# Nanobody variants against an LpdD-like protein

Let's begin with the surface that the binder covers. Our target is an LpdD-like chaperone-like domain-containing protein from Lactobacillales, and the site is mostly helical, with contributions from strands and loops. It mixes acidic, basic and hydrophobic side chains. All the structures and binding outcomes here are computed, and none comes from an experiment.

The target: MATFEVTEYGYSIQVQVDYIGADLFIQLTGGSHPHIGTVTTYCKENADKQVVRFPSHSGRFHKDDVLADVLLEEIAELLPQNCVITSGVHVDGISKEQIAGAFEMTKELASKIGTWLKIEKSPISHPKYQTIN

The starting nanobody: QVQLQESGGGLVQAGGSLRLSCTTSGRTSFIELMSWFRQAPGEEREFVGAIRVKSGSTYYADSVKGRFTISRDNAKNTFYLQMNSLKTEDTAVYYCAASHNATTIDADYIRYWGQGTQVTVSS

Predicted complex (target, then binder):
């Protein structure tokens, strides 16, 4: 399990990465009200991506999957198997600068995940459970 | 990791027609919405229209409805903007845009843009 966080533009975005066997479960959250707005799935074997979008509190669909796309584009080649990304970033009265900032911060988080995956990838047979934690 | 390339811009007389093309490459299987935007000098980018890749459903700004048509050619990964009955007000740089979210026509949330193609409508 790994957690990375970036704080810029007056708010933070956090990512938590867990192995489930060889698969990854990633939780992307940020702002004042972390939540699950979208769920992105990715199958490495056939490069298939699917998205479920929950209605927002205002009844509009969430757009958080654009941030999950930033993560996936950076890390897809490093994935050993399947990946699930939940995404929920909420900033009250978000400005155009803060929207652009979300992409920049998520790209930085994606780079940190990519670096971490290369380290974990060194032991090719990554265990499905941890015996030393 | 989606690349977009517009073509077909140029000079055209009012009342005329022009067809813009947008060719997509890279990881195109994730694209759910293709959009056209335009920007006149000193103005923000303005939504023109969009097509949902899977359903083929189209949406147009009121200012172009009935005059502009978006279509696609699946065999060539190409999307078109057919512009008819052009007016001097249609003069702008036209941008192709792609989104992995089929509900997003907000330019602030769109990551993939072409370089733009100039359309000039003379009176």

Numbering runs sequentially along each chain, with no antibody scheme. The binder makes contact through its CDR3 and CDR1 loops and through framework residues Q1 and E44. Every mutation is in the binder, and each mutant is built on, and compared with, the best design so far.

Mutant 1. We start in CDR1 with R to H at position 27, where the arginine only grazes the target's E73, A76 and E77. Scored against the target, this variant shows a predicted loss in affinity. It cannot be placed reliably, but arginine's positive charge may help near those glutamates even without close contact.

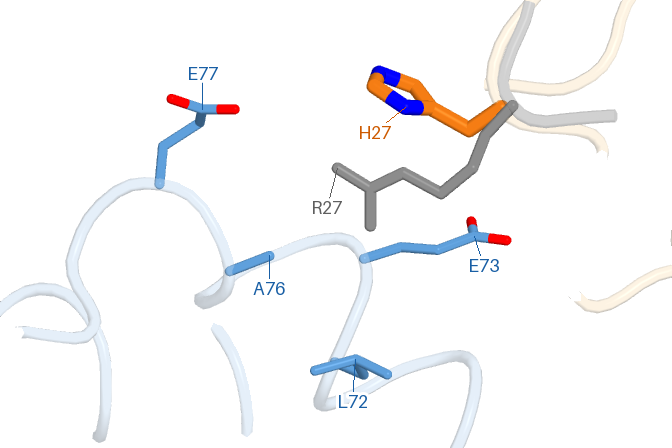
R to H at position 27, overlaid on the earlier pose near target E73, A76 and E77, with the old side chain gray, the new one orange and target residues blue. These views use one predicted model apiece and draw its polar contacts as dashes; only those that persist from model to model count as bonds in the text.

Mutant 2. In CDR3, we take Y to N at position 109. The tyrosine rests against the target's K63 and I99. Introducing asparagine is predicted to lower binding sharply. No dependable pose emerges, and a small polar side chain probably cannot replace the ring's packing.

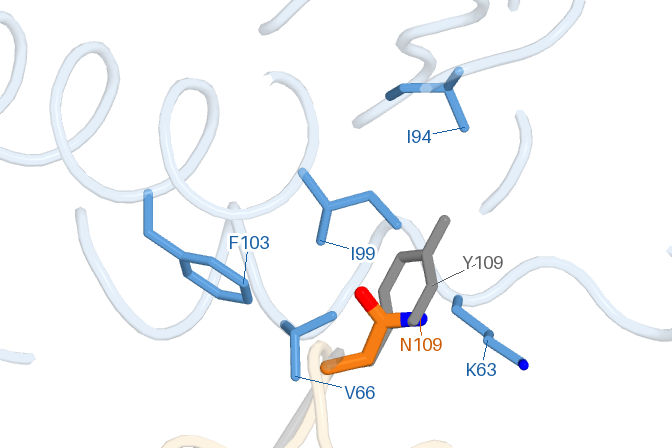
Y to N at position 109, overlaid on the earlier pose near target K63, I94, I99 and F103.

Mutant 3. Next is R to N at position 111. This CDR3 arginine lies against the target's V70 and F103 and forms a salt bridge with E73. Predicted affinity after the mutation is greatly reduced. The binding mode becomes uncertain, presumably because asparagine has neither the long chain for packing nor the charge for pairing.

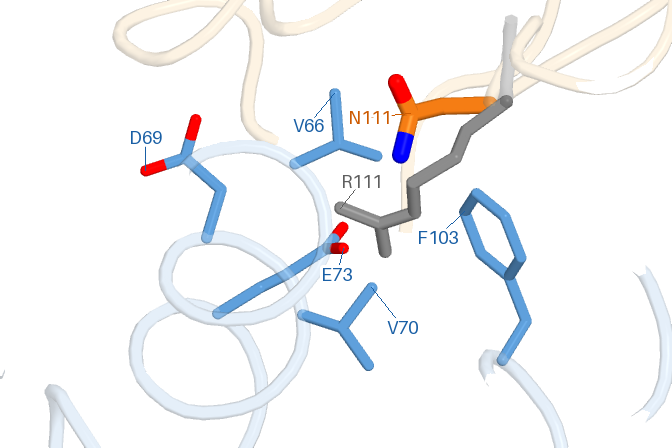
R to N at position 111, with target V70, E73 and F103.

Mutant 4. One residue along comes Y to M at position 112, where the tyrosine hydrogen-bonds to the target's E73. This variant shows a computed loss in affinity. We have no trustworthy pose, but methionine cannot donate that hydrogen bond, which may account for the loss.

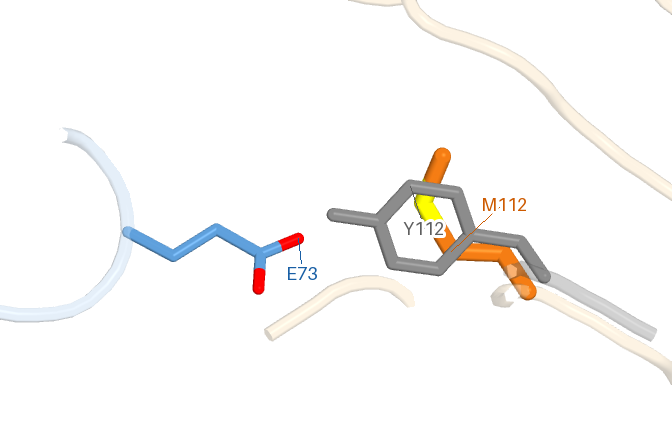
Y to M at position 112, with target E73.

Mutant 5. Now consider N to D at position 101, in CDR3. The asparagine touches the target's D65 and hydrogen-bonds to it. Introducing aspartate is expected to lower binding severely. The complex is poorly defined, and the likely trouble is a negative charge replacing a hydrogen-bond donor beside another acid.

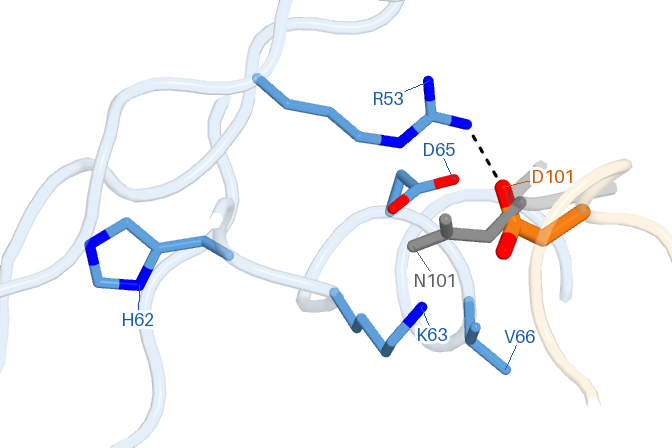
N to D at position 101, with target R53, D65 and V66.

Mutant 6. N to E at position 101 replaces the same partner of the target's D65 with a longer side chain. Predicted affinity is again much reduced. There is no convincing pose, and extra reach apparently does not make an acid acceptable here.

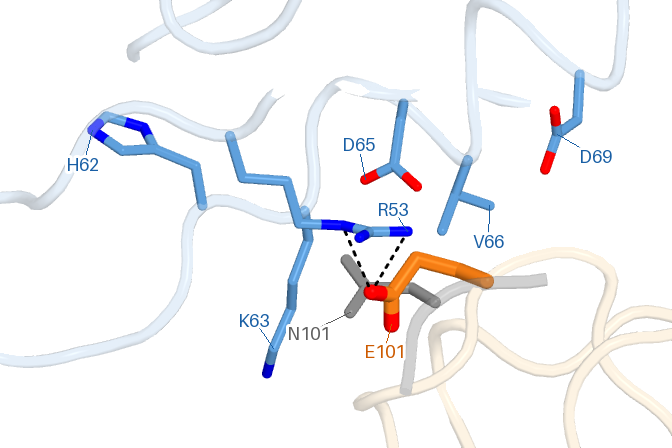
N to E at position 101, with target R53, D65 and D69.

Mutant 7. Still on the starting design, we take Y to W at position 109, changing the ring that lies against the target's K63 and I99. This variant shows a predicted gain in affinity, and we carry it forward. Tryptophan keeps both contacts and also reaches the target's I94 and F103. Taken with the asparagine result, this suggests a hydrophobic patch that a larger ring covers more fully.

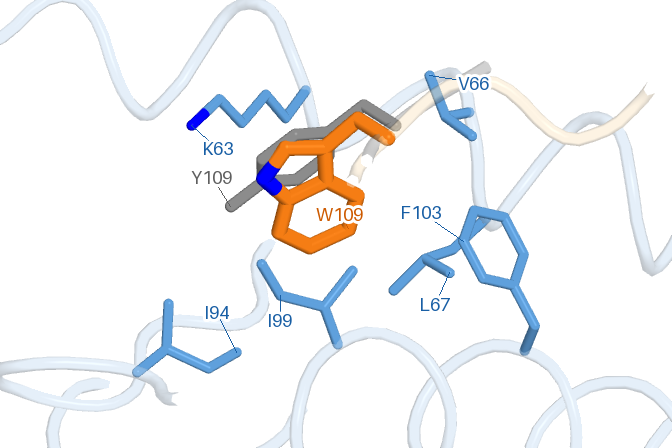
Y to W at position 109, with target K63, I94, I99 and F103.

Mutant 8. Next is H to N at position 100, where the CDR3 histidine leans on the target's D69. Introducing asparagine is predicted to raise binding, so N100 joins W109 in the best design so far. It still touches D69, and it hydrogen-bonds to the target's E73 and, through its own backbone, to K49. Elsewhere, binder F30 trades target K49 for E73 and A76, binder W109 gains target V66, and binder E32 loses its salt bridge to target R53. The compact amide may fit this polar spot better, though those other rearrangements could contribute.

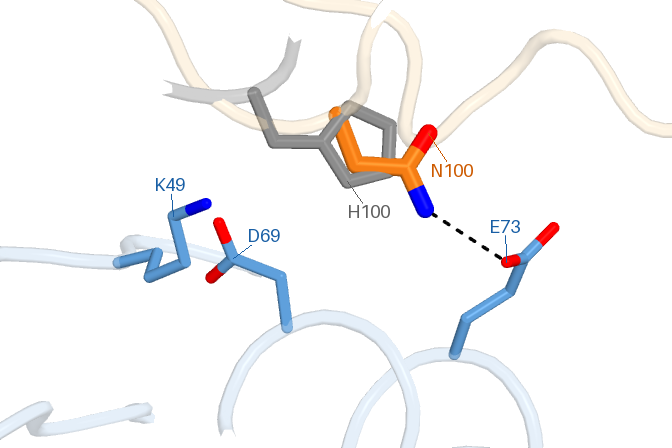
H to N at position 100, with target K49, D69 and E73.

Mutant 9. Back in CDR1, we have E to W at position 32. The glutamate now forms a salt bridge with the target's K49. Modelled affinity after this mutation is greatly reduced. No clear pose emerges, and both the lost charge and the added bulk could be responsible.

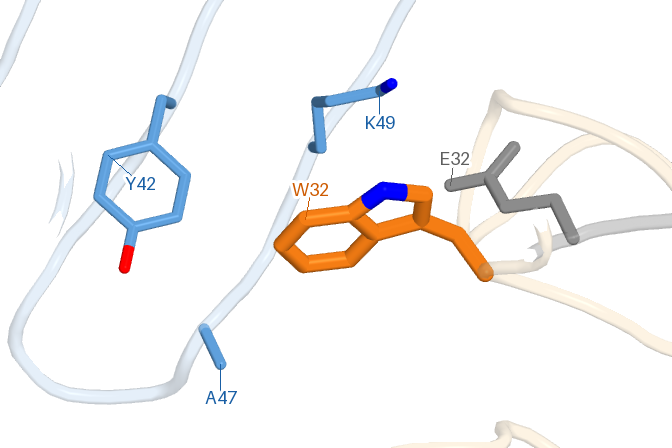
E to W at position 32, with target Y42, A47 and K49.

Mutant 10. We revisit N to D at position 101, where the asparagine now hydrogen-bonds to the target's D65 and D69 and touches V66. This variant shows a large predicted loss in affinity. Its placement is unreliable, but an aspartate would probably be repelled by both acids.

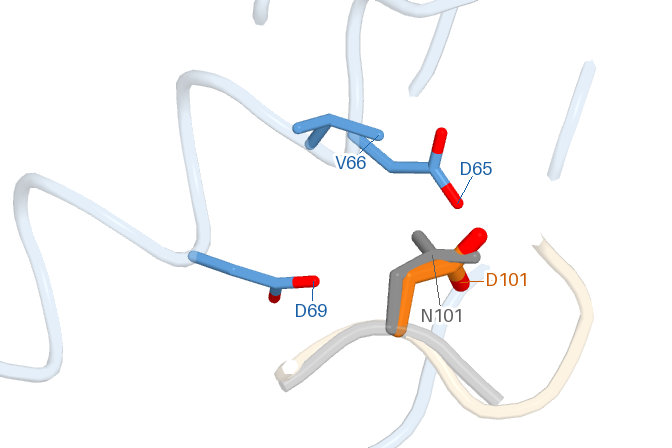
N to D at position 101, overlaid on the earlier pose near target D65, V66 and D69.

Mutant 11. With E to I at position 32, a branched side chain replaces the glutamate paired with the target's K49. Introducing isoleucine is predicted to lower binding steeply. The pose is again uncertain. Isoleucine is much smaller than tryptophan, so bulk alone seems unlikely to explain the two results.

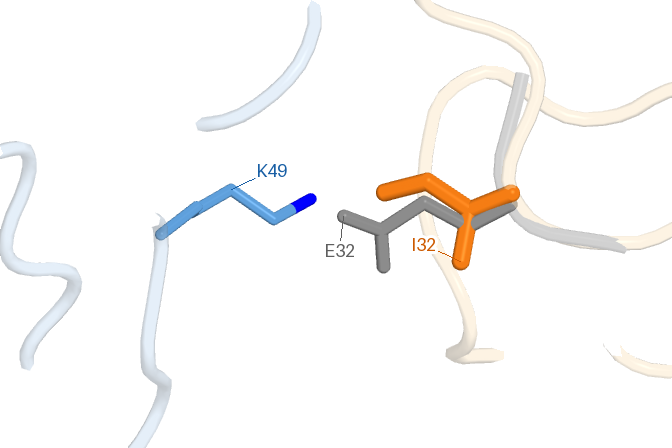
E to I at position 32, overlaid on the earlier pose near target K49.

Mutant 12. What about E to Q at position 32, which turns that partner of the target's K49 into an amide? Predicted affinity is reduced, though less than with the hydrophobic residues. Glutamine only brushes K49, while binder D106 gains a salt bridge to target K63. Since the shape hardly changes, the series suggests that the charge matters and that staying polar limits the damage.

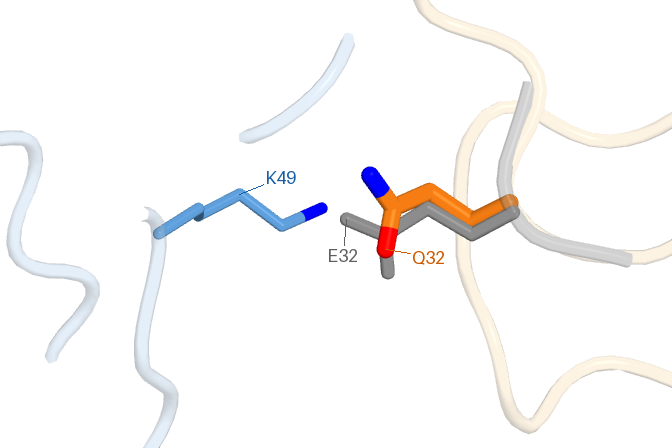
E to Q at position 32, with target K49.

Mutant 13. Now comes N to H at position 101, replacing the amide that meets the target's D65, V66 and D69. This variant shows a large computed loss in affinity. Histidine contacts the target's R53, D65 and V66, and hydrogen-bonds to D65 and the backbone of H62. But the bond to D69 goes, and binder F30, N100 and W109 lose their links to target A76, E73 and V66, respectively. The ring seems to fit only at the expense of other contacts.

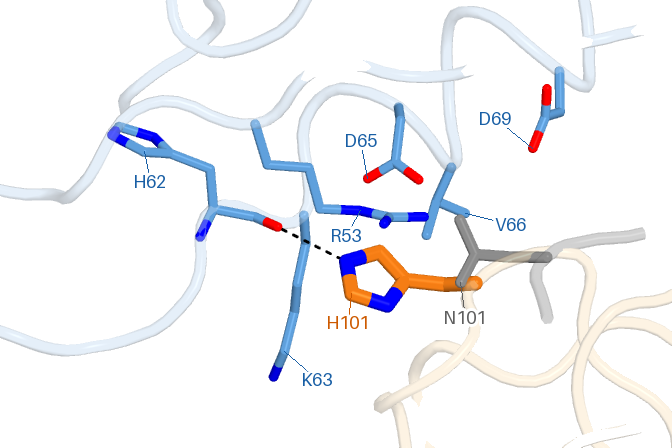
N to H at position 101, with target R53, H62, D65 and V66.

Mutant 14. Further along CDR3 is D to Y at position 106, where the aspartate scarcely reaches the target's K63. Introducing tyrosine is expected to lower binding. The ring settles against the target's H62, which perhaps does not repay the loss of a negative charge near K63.

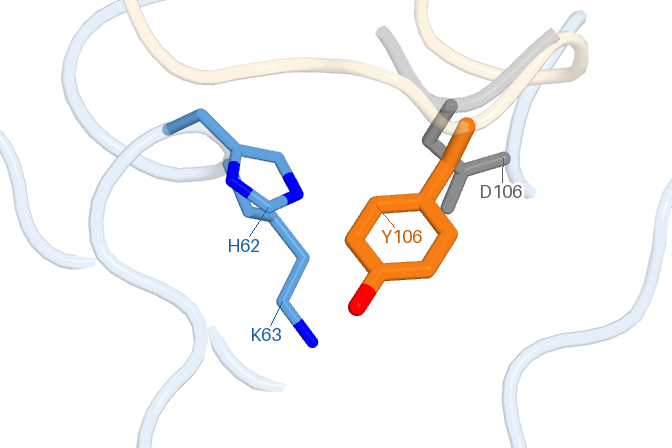
D to Y at position 106, with target H62 and K63.

Mutant 15. In the same loop, we take T to V at position 104. The threonine makes only glancing contact with the target's K63 and V66. Predicted affinity is improved, and V104 is carried forward with N100 and W109. Valine packs against K63, plausibly because a methyl suits the lysine's hydrocarbon stem better than a hydroxyl does. The whole binder also shifts, so the benefit may not be purely local. Its E32 gains a salt bridge, and its N100 a backbone hydrogen bond, to target R53. Binder F30 moves from target E73 and A76 to K49, and binder R27 loses a hydrogen bond to the E73 backbone.

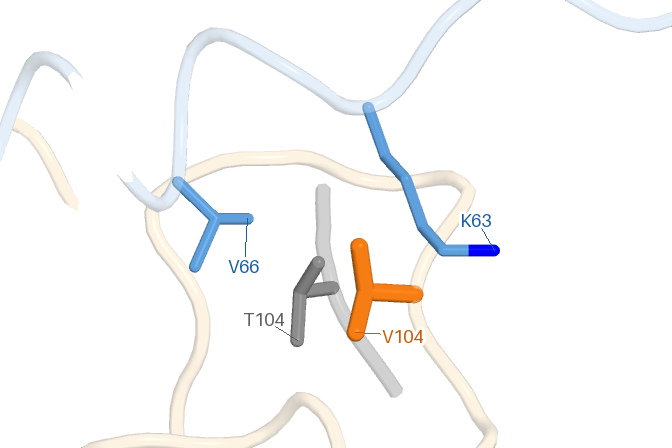
T to V at position 104, with target K63 and V66.

Mutant 16. In CDR1, F to T at position 30 replaces the ring now lying against the target's K49. This variant shows a predicted loss in affinity. Threonine touches K49 too, so the contacts do not explain the result.

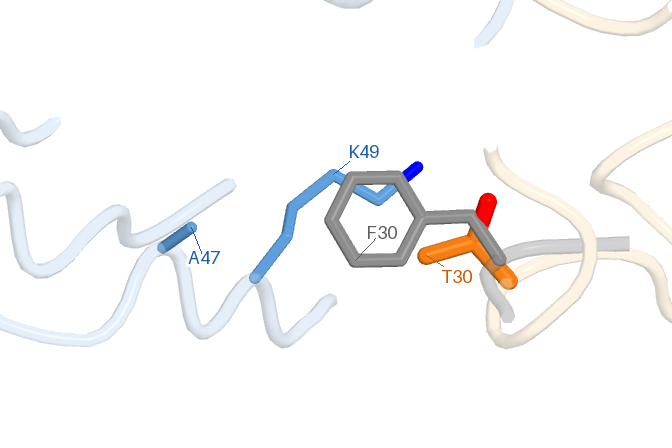
F to T at position 30, with target A47 and K49.

Mutant 17. We return to N to D at position 101. In the shifted pose, the asparagine touches the target's R53 as well as its hydrogen-bond partner D65. Introducing aspartate is predicted to lower binding heavily. It forms a salt bridge with R53 but also sits close to D65, and that repulsion, with the lost hydrogen bond, appears to outweigh the attraction.

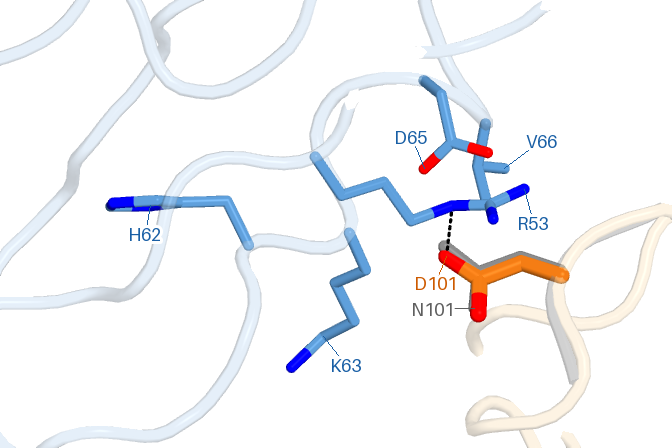
N to D at position 101, with target R53 and D65.

Mutant 18. Here we take D to E at position 106, where the aspartate now has no consistent contact with the target. Predicted affinity is essentially unchanged, so D106 stays. Glutamate forms a salt bridge with the target's K63, and the binder moves. Its F30 leaves target K49 for Y42, L72 and E73, while its E32 and N100 let go of target R53. The gains and losses may simply cancel.

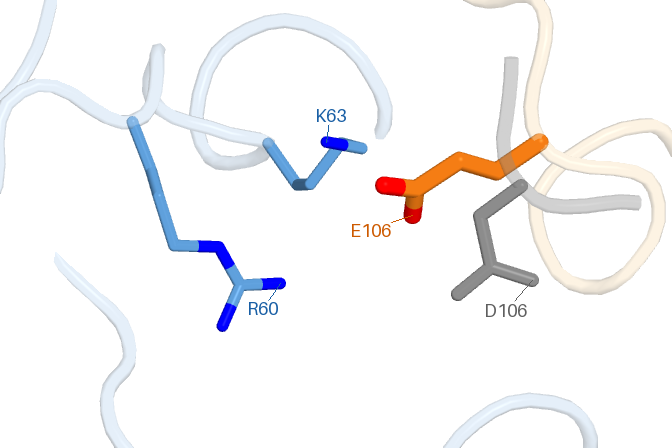
D to E at position 106, with target R60 and K63.

The best design overall is therefore mutant 15, which combines H to N at position 100, T to V at position 104 and Y to W at position 109. It ranks far above the start in predicted binding, with moderate confidence in its modelled interface.

Its sequence: QVQLQESGGGLVQAGGSLRLSCTTSGRTSFIELMSWFRQAPGEEREFVGAIRVKSGSTYYADSVKGRFTISRDNAKNTFYLQMNSLKTEDTAVYYCAASNNATVIDADWIRYWGQGTQVTVSS

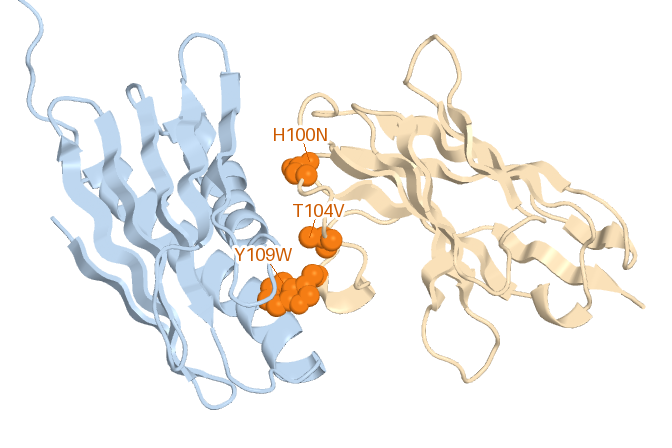
The whole final complex, with the target pale blue, the binder pale orange and the side chains that differ from the start as orange spheres.

So what does this target want? The predictions favor an interface carried mainly by the binder's CDR3. They favor a large aromatic at position 109, against the target's I94, I99 and F103, and an arginine at 111 that lies across target V66, V70 and F103 and pairs with E73. Tyrosine at 112 supplies a hydrogen bond to that same glutamate, and a small hydrophobic residue at 104 suits target K63. Binder positions 100 and 101 do best with compact, neutral amides facing the target's D69 and D65. In CDR1, the predictions favor arginine at 27, phenylalanine at 30 and glutamate at 32, within reach of target K49 or R53.

They argue against acids or histidine at binder position 101, uncharged and especially hydrophobic residues at 32, tyrosine at 106, and short polar side chains at 109 or 111. And they give us no reason to prize a new salt bridge if it brings like charges together or costs contacts elsewhere.